Client: Which surface of the target does this binder cover?

Consultant: A largely hydrophobic stretch of helix, with neighbouring strands and loops, on the Bacteroidota nitroimidazole reductase NimA. The 72-residue minibinder lies against it mainly through its third helix. All structures and outcomes here are computed predictions about the interface, not measurements.

Client: The target sequence is: MTDLTSSEVLNILNDNYTGHLGFTVEGNPFVLPISYYYDKEEHAIISYSAEGHKIDAMRKNPSASLFIAEVQSVYNWQSVLVHGTFEELKGTDAKQRLHQFTEGIQSIIQNKEDRETEFISEFSSKGYSHGVPVVYRIKILKITGKRKET

The starting binder is: DDDDKEELRKFIRMLERLAEYFEKKGNKKALSAVKKALKEAKKHLESGDVNDDTLIYLYFYFITILEVILRR

In silico complex, binder last:
């Protein structure tokens, strides 16, 4: 097991769009999956959420983590761990960061189009039909990566 | 305002190009999903009430559609 280089860590961040967000609620650790986009210029994770306990918790304690893993087997994997702070975005800043998000994900889809992709379900309006999401960033304070190859 | 409407028009043009892409690839489910996003975006443009929250919602709506496409 070896450390990833800074370049390899940033490539993993840039090439993925989901990860596991860590945060605390009254001192207790929680982990949930999120969709994200890596903002290279700001060195930050951009994401969105409905209002709820996760967002309320991070408003109270902005310390957060993001874990991304690419696992082929127990003997072949790489992972990145981000430590950072939550910052809620509003107005024009939120709009611009979500726009960057759409461009980033569109690029990933078009670059992977020669691989088979499946449309899993029709778009559902139930989850988000009643509101604008909370847009936020995780400002990266520290980032590390590990690899295992046999 | 007029800057937000122009931003929405640019987004609509991008959705139209993406719909053409999936149509050429024969991906009917992805095409249908993009067409739903396109209809929603055009509805807001025609209403004339376009602001930052409108665009945040539409970008978010589109992101969720793309995530469905990216899943296996």
């Amino acid at each position: 097991m070896t450390d990833l280089t800074s370049s390899e860590v940033l490539n993993i961040l840039n090439d993925n769009y989901t990860g596991h967000l860590g945060f605390t609620v009254e001192g207790n650790p929680f982990v949930l999956p999120i969709s994200y986009y890596y903002d290279k210029e700001e060195h930050a994770i951009i994401s969105y959420s409905a209002e709820g306990h996760k967002i309320d918790a991070m408003r109270k304690n902005p310390s957060a983590s993001l874990f991304i893993a690419e696992v082929q087997s127990v003997y072949n994997w790489q992972s990145v761990l981000v430590h950072g702070t939550f910052e809620e975005l509003k107005g024009t800043d939120a709009k611009q960061r979500l726009h960057q998000f759409t461009e980033g994900i569109q690029s990933i889809i078009q670059n992977k189009e020669d691989r088979e992709t499946e449309f899993i379900s029709e778009f559902s309006s139930k989850g988000y039909s009643h509101g604008v999401p909370v847009v936020y960033r995780i400002k990266i304070l520290k980032i590390t990566g590990k690899r295992k190859e046999t | 305002d007029d800057d937000d409407k122009e931003e929405l028009r640019k987004f609509i043009r991008m959705l139209e190009r993406l719909a053409e892409y999936f149509e050429k690839k024969g991906n009917k489910k992805a095409l249908s999903a993009v067409k739903k996003a396109l209809k929603e975006a055009k509805k807001h443009l025609e209403s004339g009430d376009v602001n930052d929250d409108t665009l945040i919602y539409l970008y978010f709506y589109f992101i969720t559609i793309l995530e469905v496409i990216l899943r296996r």

Mutated residues are always the binder's, and those they touch are the target's. The first candidate changes Tyr59 to Gln and Leu66 to Ser. Tyr59 rests against Lys95, Leu98, His99 and Thr102, and Leu66 against Ile105 and Ile109. Would it lose grip?

Consultant: Yes, its predicted grip loosens greatly, and no reliable binding position emerges. Smaller polar side chains probably cover that helix poorly.

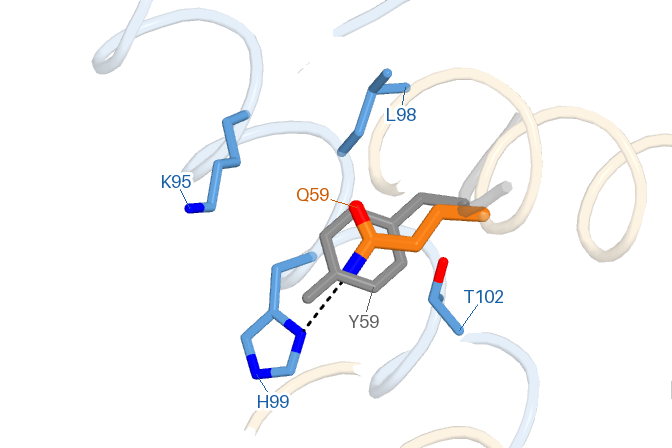
Tyr59 to Gln is shown by target Lys95, Leu98, His99 and Thr102, with the old side chain gray, the new orange and target residues blue. Here and below, any dashes link polar atoms that lie close in one sampled model; the description keeps to bonds found in a majority of the models.

Client: Consider Tyr21 to Leu, Lys36 to Tyr and Asp52 to Trp. Tyr21 grazes Gln110 and Glu113, and Lys36 has no steady partner. Asp52 touches Gly91, hydrogen-bonds to Thr92 and salt-bridges Lys95. Beneficial, detrimental or neutral?

Consultant: Strongly detrimental in the prediction, with no dependable placement. Bulky, uncharged tryptophan cannot reproduce aspartate's polar bonds, a plausible cause.

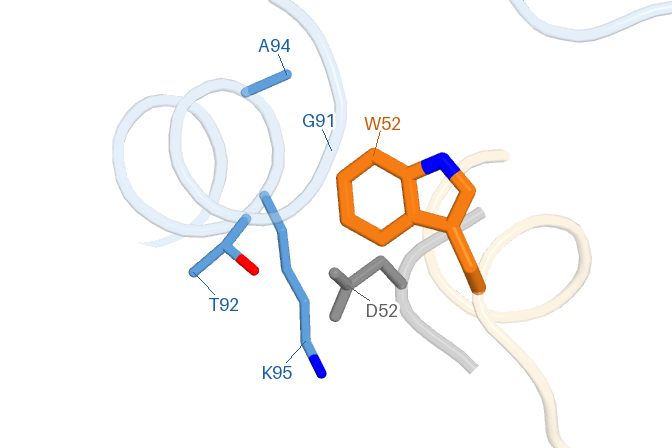
Asp52 to Trp appears beside target Gly91, Thr92 and Lys95.

Client: Take Lys29 to Tyr, Ala33 to Tyr and Tyr59 to Met. Lys29 brushes Phe119, Ala33 lacks steady contact, and Tyr59 spans the target helix. Do they reduce binding?

Consultant: Yes, predicted binding falls sharply and the arrangement is uncertain. Flexible methionine may substitute poorly for a broad ring, though the added tyrosines could also matter.

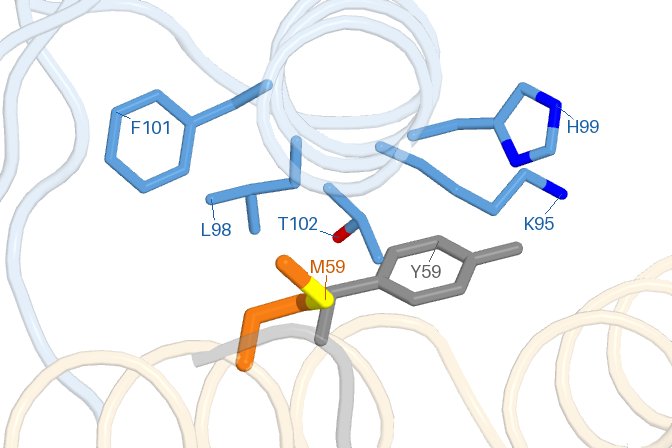
Tyr59 to Met is drawn with target Lys95, Leu98 and His99.

Client: Glu7 salt-bridges Lys95, and Arg71 leans on Ile120. Do Glu7 to Arg and Arg71 to Lys make a weaker binder?

Consultant: Yes, weaker as modelled, without a trustworthy pose. Arginine at position 7 probably turns attraction to target Lys95 into repulsion.

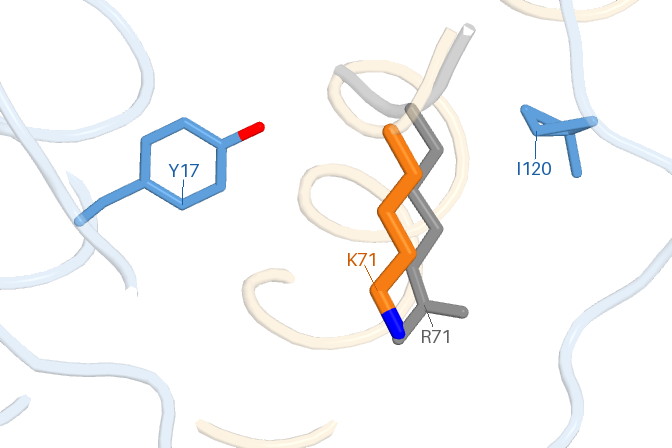
Arg71 to Lys is shown near target Tyr17 and Ile120.

Client: What happens with Met14 to Leu, Asp52 to Leu and Tyr59 to His? Met14 touches Gln106, while the other two both engage Lys95 and its neighbours.

Consultant: Predicted binding deteriorates greatly, leaving no clear placement. Removing aspartate's charge and shrinking the ring could each contribute.

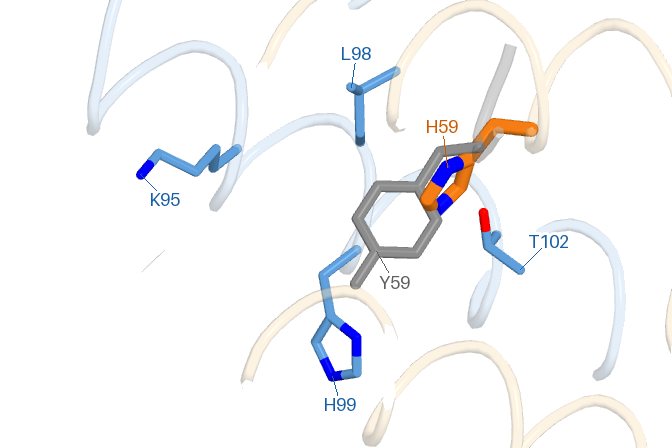
Tyr59 to His appears against target Leu98, His99 and Thr102.

Client: Weaker or stronger with Tyr61 to Phe and Phe62 to Ile? Tyr61 has no steady contact, and Phe62 lies on Thr102.

Consultant: Weaker, by prediction, and the pose is unreliable. Branched isoleucine may not fill the space of the flat ring.

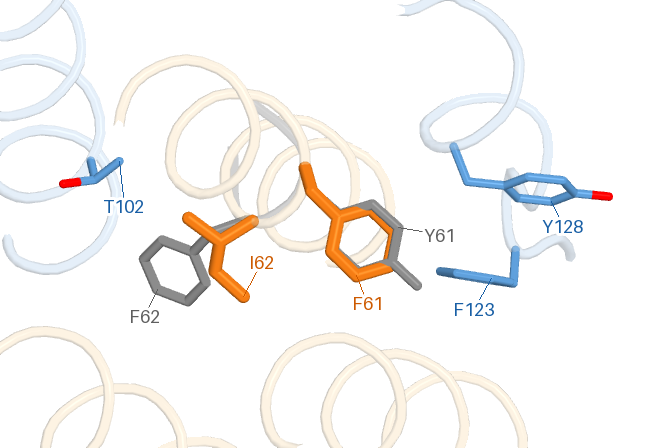
Tyr61 to Phe and Phe62 to Ile are drawn with target Thr102, Phe123 and Tyr128.

Client: Ala37 has no steady partner, and Phe60 sits among Tyr48, Tyr128 and Pro133. Would Ala37 to Leu with Phe60 to Tyr loosen the grip?

Consultant: No, the predicted grip tightens, and both mutations enter the running best. Tyr60 keeps the same partners, while binder Tyr57 and Tyr61 gain contact with target Tyr128. The helix may settle better, though neither mutation can be credited alone.

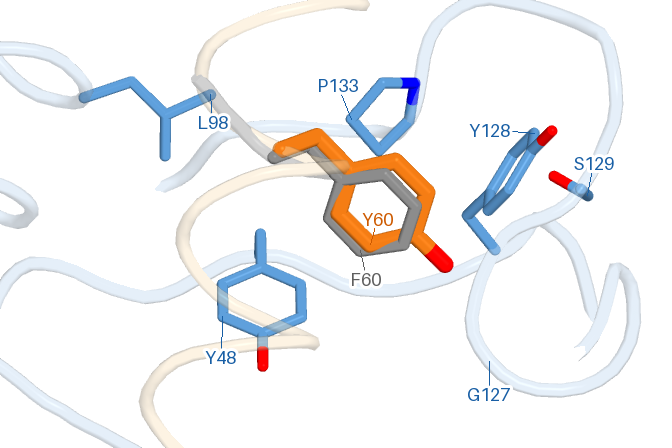
Phe60 to Tyr is shown among target Tyr48, Tyr128 and Pro133.

Client: Choose a label for Glu40 to Lys, Ile63 to Leu, Ile69 to Val and Arg72 to Gln. Ile63 contacts Tyr48, Leu98, Phe101 and Thr102, and Ile69 meets Ile109. Arg72 skims the loop around Glu118, and Glu40 lacks steady contact.

Consultant: Neutral in the prediction, so the running best stands. Leu63 adds Ile105, Val69 switches to Phe119, and Gln72 hydrogen-bonds to the Glu118 backbone. Lost contacts with target Val132 and Ile120 may offset those gains.

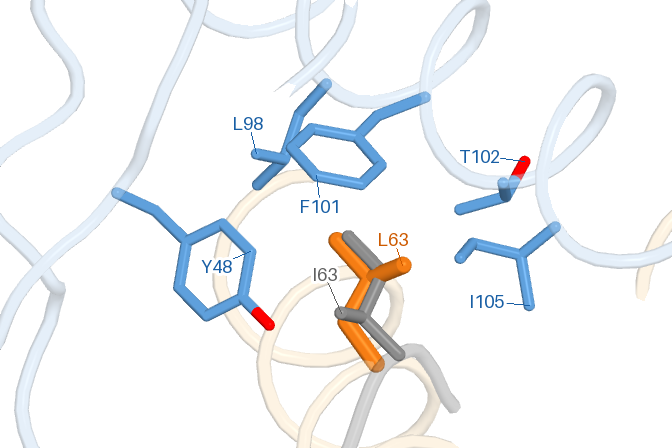
Ile63 to Leu appears with target Tyr48, Phe101 and Ile105.

Client: Do Asp52 to Tyr, Tyr57 to Ala and Tyr60 to Phe reduce binding? Asp52 holds Thr92 and Lys95, both tyrosines touch Tyr128, and Tyr60 also meets Tyr48 and Pro133.

Consultant: Yes, computed binding drops steeply, with no convincing pose. Phenylalanine at 60 fits the starting design, so suspicion falls more on the other two mutations.

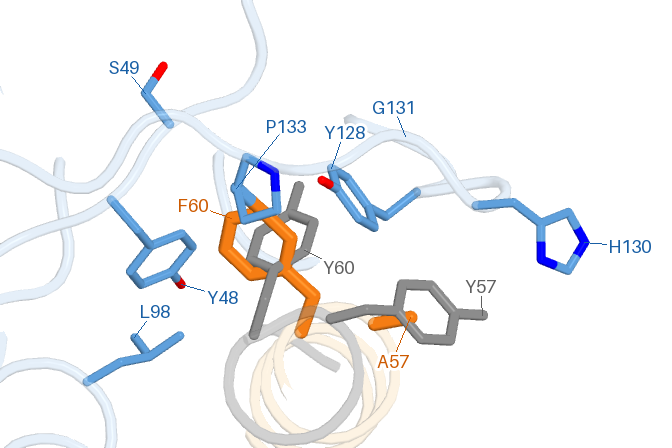
Tyr60 to Phe and Tyr57 to Ala are shown by target Tyr48, Tyr128 and Pro133.

Client: Do Ala30 to Phe, Tyr59 to Pro and Thr64 to Leu make a weaker binder? Ala30 grazes Ile120, Tyr59 covers Leu98 and its neighbours, and Thr64 brushes Phe123 and Tyr128.

Consultant: Yes, far weaker as predicted, with placement unresolved. Proline removes the ring and lacks a backbone hydrogen-bond donor, so it probably disrupts the main binding helix.

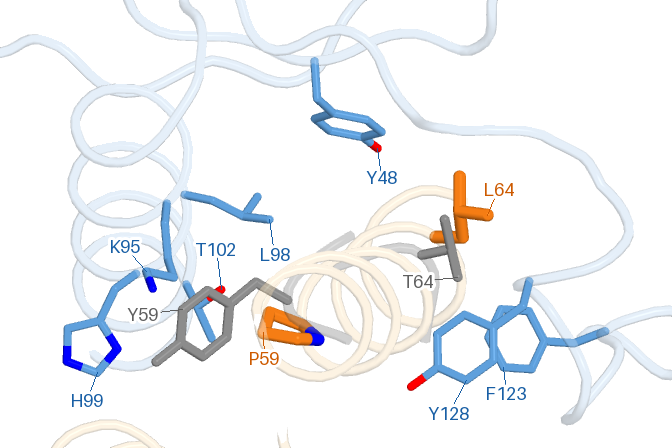
Tyr59 to Pro and Thr64 to Leu appear with target Leu98, His99, Phe123 and Tyr128.

Client: What happens with Tyr21 to Phe, Ile63 to Leu, Thr64 to Asn and Ile69 to Val? Tyr21 now lacks steady contact, Ile63 sits by Tyr48 and Phe101, Thr64 skims Phe123, and Ile69 meets Ile109.

Consultant: Predicted binding improves, and all four join the running best. Phe21 reaches Ile109 and Gln110, Leu63 adds Ile105, Asn64 rests on Phe123, and Val69 only brushes a loop. Binder Leu18 and Phe22 also gain contacts. Since Leu63 and Val69 also occur in the neutral candidate, positions 21 and 64 may make the difference.

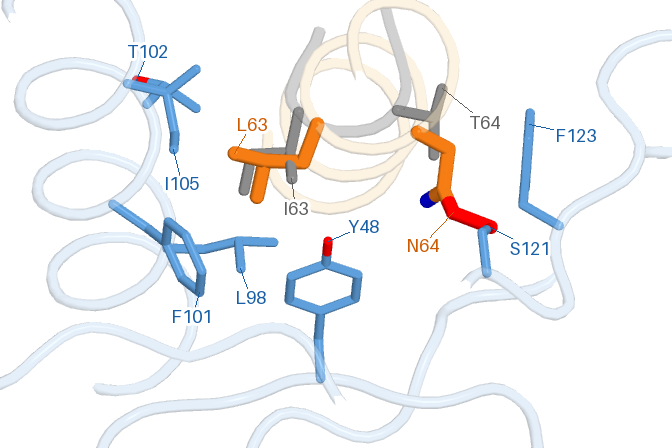
Ile63 to Leu and Thr64 to Asn are drawn with target Tyr48, Ile105 and Phe123.

Client: Weaker or stronger with Phe62 to Val, Val68 to Ile and Arg71 to Glu? Phe62 lies on Thr102, Val68 grazes Glu116 and Thr117, and Arg71 now leans on Glu116.

Consultant: Weaker, as modelled, and the binder shifts. Val62 still touches Thr102, but Ile68 and Glu71 have no steady partners. Losing the ring may hurt, and the target's acidic loop may repel glutamate.

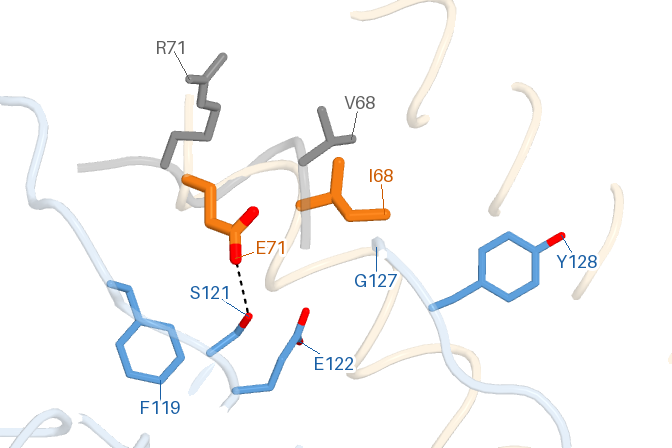
Val68 to Ile and Arg71 to Glu appear near target Phe119 and Glu122, with the old binder laid onto the new pose.

Client: Would Lys29 to Ser, Lys36 to Asp and Leu38 to Val cost any grip? None of these second-helix residues steadily touches the target.

Consultant: No, the predicted grip stays about the same, and the mutations are not kept. The replacements make no steady contact either, which probably explains it, despite small changes elsewhere.

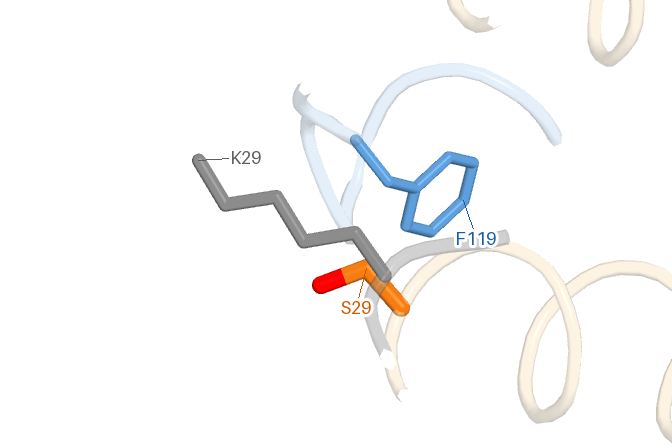
Lys29 to Ser is shown with target Phe119.

Client: Which label fits Asp52 to Ser, Tyr61 to Met, Leu63 to Val and Glu67 to Ser? Asp52 bonds to Thr92 and Lys95, Tyr61 touches Phe123, Leu63 reaches from Leu98 to Ile105, and Glu67 grazes Ile120.

Consultant: Strongly detrimental, by prediction. Ser52 loses the hydrogen bonds and salt bridge, and Val63 loses Leu98 and Ile105. Met61 adds Tyr128, while Ser67 makes only glancing contact. Shortening the side chains at 52 and 63 probably does the damage.

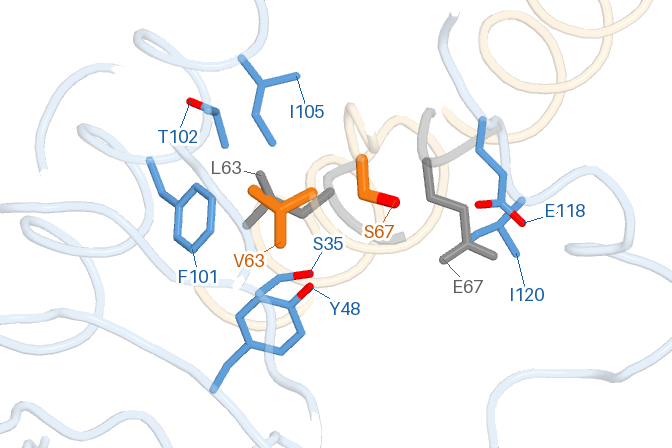
Leu63 to Val and Glu67 to Ser appear with target Ser35, Tyr48, Phe101 and Ile105.

Client: Do Leu55 to Arg, Phe62 to Asn and Arg72 to Met reduce binding? Leu55 rests on Lys95, Phe62 on Thr102, and Arg72 skims Tyr17 and the Glu116 loop.

Consultant: Yes, expected binding falls greatly, without a reliable pose. Arginine may repel target Lys95, and asparagine gives up a broad hydrophobic face.

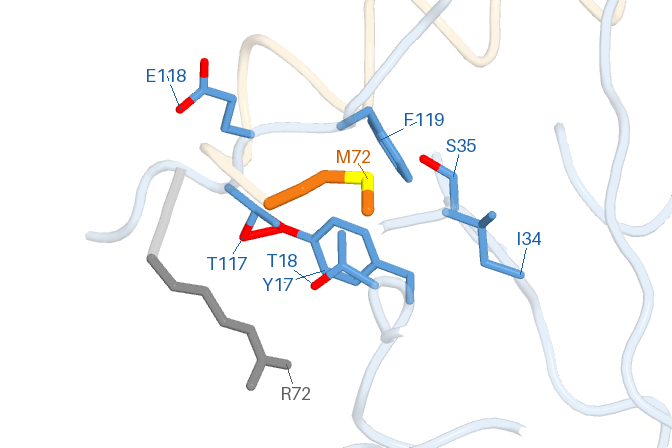
Arg72 to Met is drawn near target Tyr17 and Glu118, with the variant laid onto the earlier design's pose.

Client: Is the binder weaker with Ile56 to Tyr, Arg71 to Glu and Arg72 to His? Ile56 nestles among Ala94, Lys95, Val132 and Pro133. Arg71 contacts Glu116, which Arg72 brushes.

Consultant: Yes, far weaker in the prediction. Tyr56 gains Leu98, Val135 and a hydrogen bond to the Pro133 backbone, but Glu71 has no steady partner and His72 only grazes Glu118. Binder Asp4 also loses its salt bridge to target Lys95. The larger ring may disturb that region, or the charge reversal at 71 may be costly.

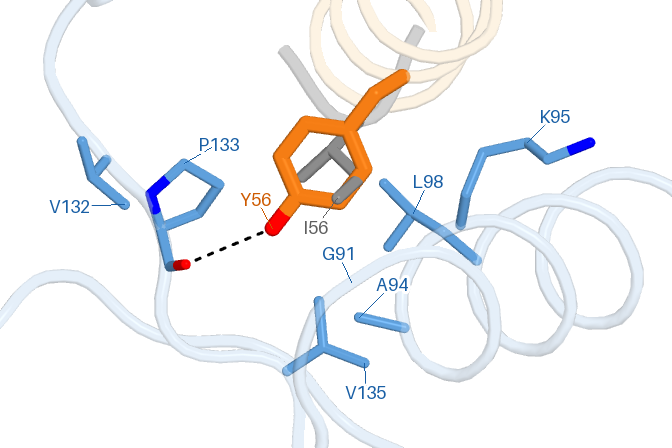
Ile56 to Tyr is shown among target Lys95, Leu98, Pro133 and Val135.

Client: What happens with Phe21 to Leu, Glu67 to Leu and Val68 to Ala? Phe21 lies on Ile109 and Gln110, Glu67 skims Ile120, and Val68 brushes Glu116 and Thr117.

Consultant: Predicted binding improves, and all three enter the running best. The binder shifts, and Leu67 settles against target Tyr17, Ser35 and Ile105. Leu21 and Ala68 lack steady contact, and the first helix gives up other contacts, while binder Ala33 reaches target Phe123. Leucine is probably easier to bury there than charged glutamate, though its effect is not isolated.

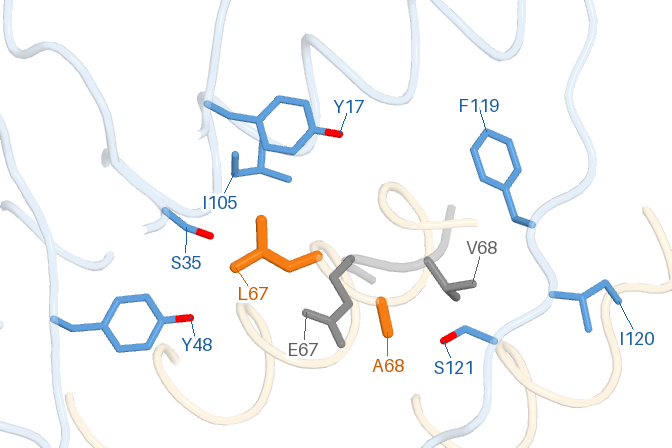
Glu67 to Leu and Val68 to Ala appear with target Tyr17, Ser35 and Ile105.

Client: Weaker or stronger with Asp4 to Gln, Tyr57 to Phe, Leu63 to His and Arg72 to Val? Asp4 salt-bridges Lys95, and Tyr57 grazes the Tyr128 region. Leu63 contacts Tyr48, Leu98, Phe101 and Thr102, and Arg72 rests on Glu118 and Phe119.

Consultant: Much weaker, as computed, with no dependable placement. Polar histidine probably suits that hydrophobic pocket poorly, and glutamine cannot keep the salt bridge.

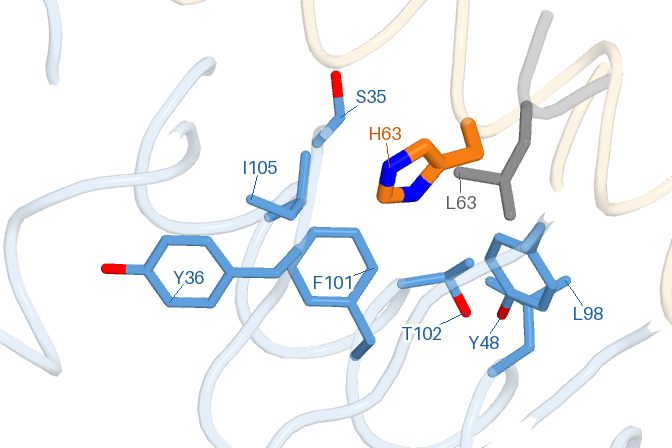
Leu63 to His is drawn among target Tyr48, Leu98 and Phe101.

Client: Would Asp52 to Gln, Ala68 to Leu, Val69 to Ala and Leu70 to Met loosen the grip? Asp52 holds Thr92 and Lys95, and Ala68 has no steady partner. Val69 touches Ile109 and Phe119, and Leu70 meets Tyr17, Ile105, Ile108, Ile109 and Lys112.

Consultant: Yes, the predicted grip loosens. Gln52 keeps the hydrogen bonds but not the salt bridge, Ala69 loses Ile109, and Met70 loses Ile105 and Lys112. Those losses apparently outweigh Leu68 reaching Ile120 and Phe123.

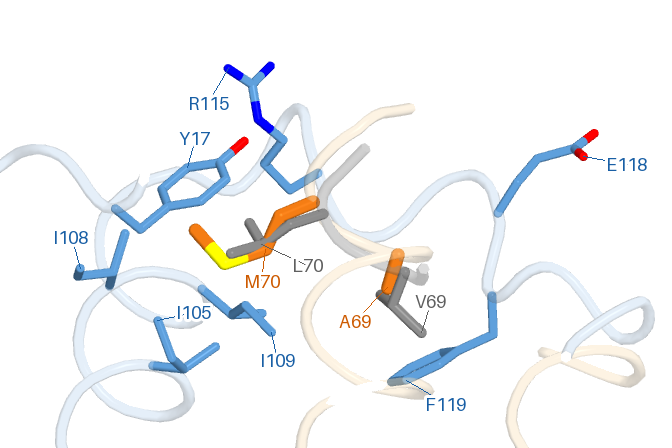
Leu70 to Met and Val69 to Ala are shown by target Tyr17, Ile109 and Phe119.

Client: Which design is best overall?

Consultant: The one carrying Leu21, Leu37, Tyr60, Leu63, Asn64, Leu67, Ala68 and Val69. Its predicted binding is far better than the starting design's, and its interface is confidently modelled.

Its sequence is: DDDDKEELRKFIRMLERLAELFEKKGNKKALSAVKKLLKEAKKHLESGDVNDDTLIYLYYYFLNILLAVLRR

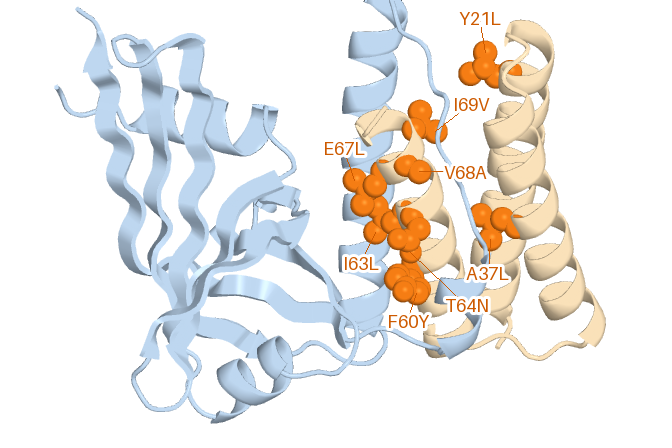
The whole final complex shows the target in pale blue and the binder in pale orange, with side chains that differ from the start as orange spheres.

Client: So what does this target want from a binder?

Consultant: The predictions favor a hydrophobic helix face with an acidic anchor at one end. Binder Asp4, Glu7 and Asp52 surround target Lys95, and Asp52 also hydrogen-bonds to target Thr92. Binder Leu55 and Ile56 supply aliphatic packing nearby, followed by aromatic rings at 59, 60 and 62. Leucines at 63, 66, 67 and 70 cover the surface around target Tyr17, Tyr48, Phe101, Ile105 and Ile109.

Because the mutations come in groups, each single-position preference is an inference. Still, every candidate replacing Asp52, Tyr59 or Phe62 fares worse. The predictions also argue against positive charge near target Lys95, proline within the binding helix, glutamate at 71, and smaller or polar side chains at 63 and 66.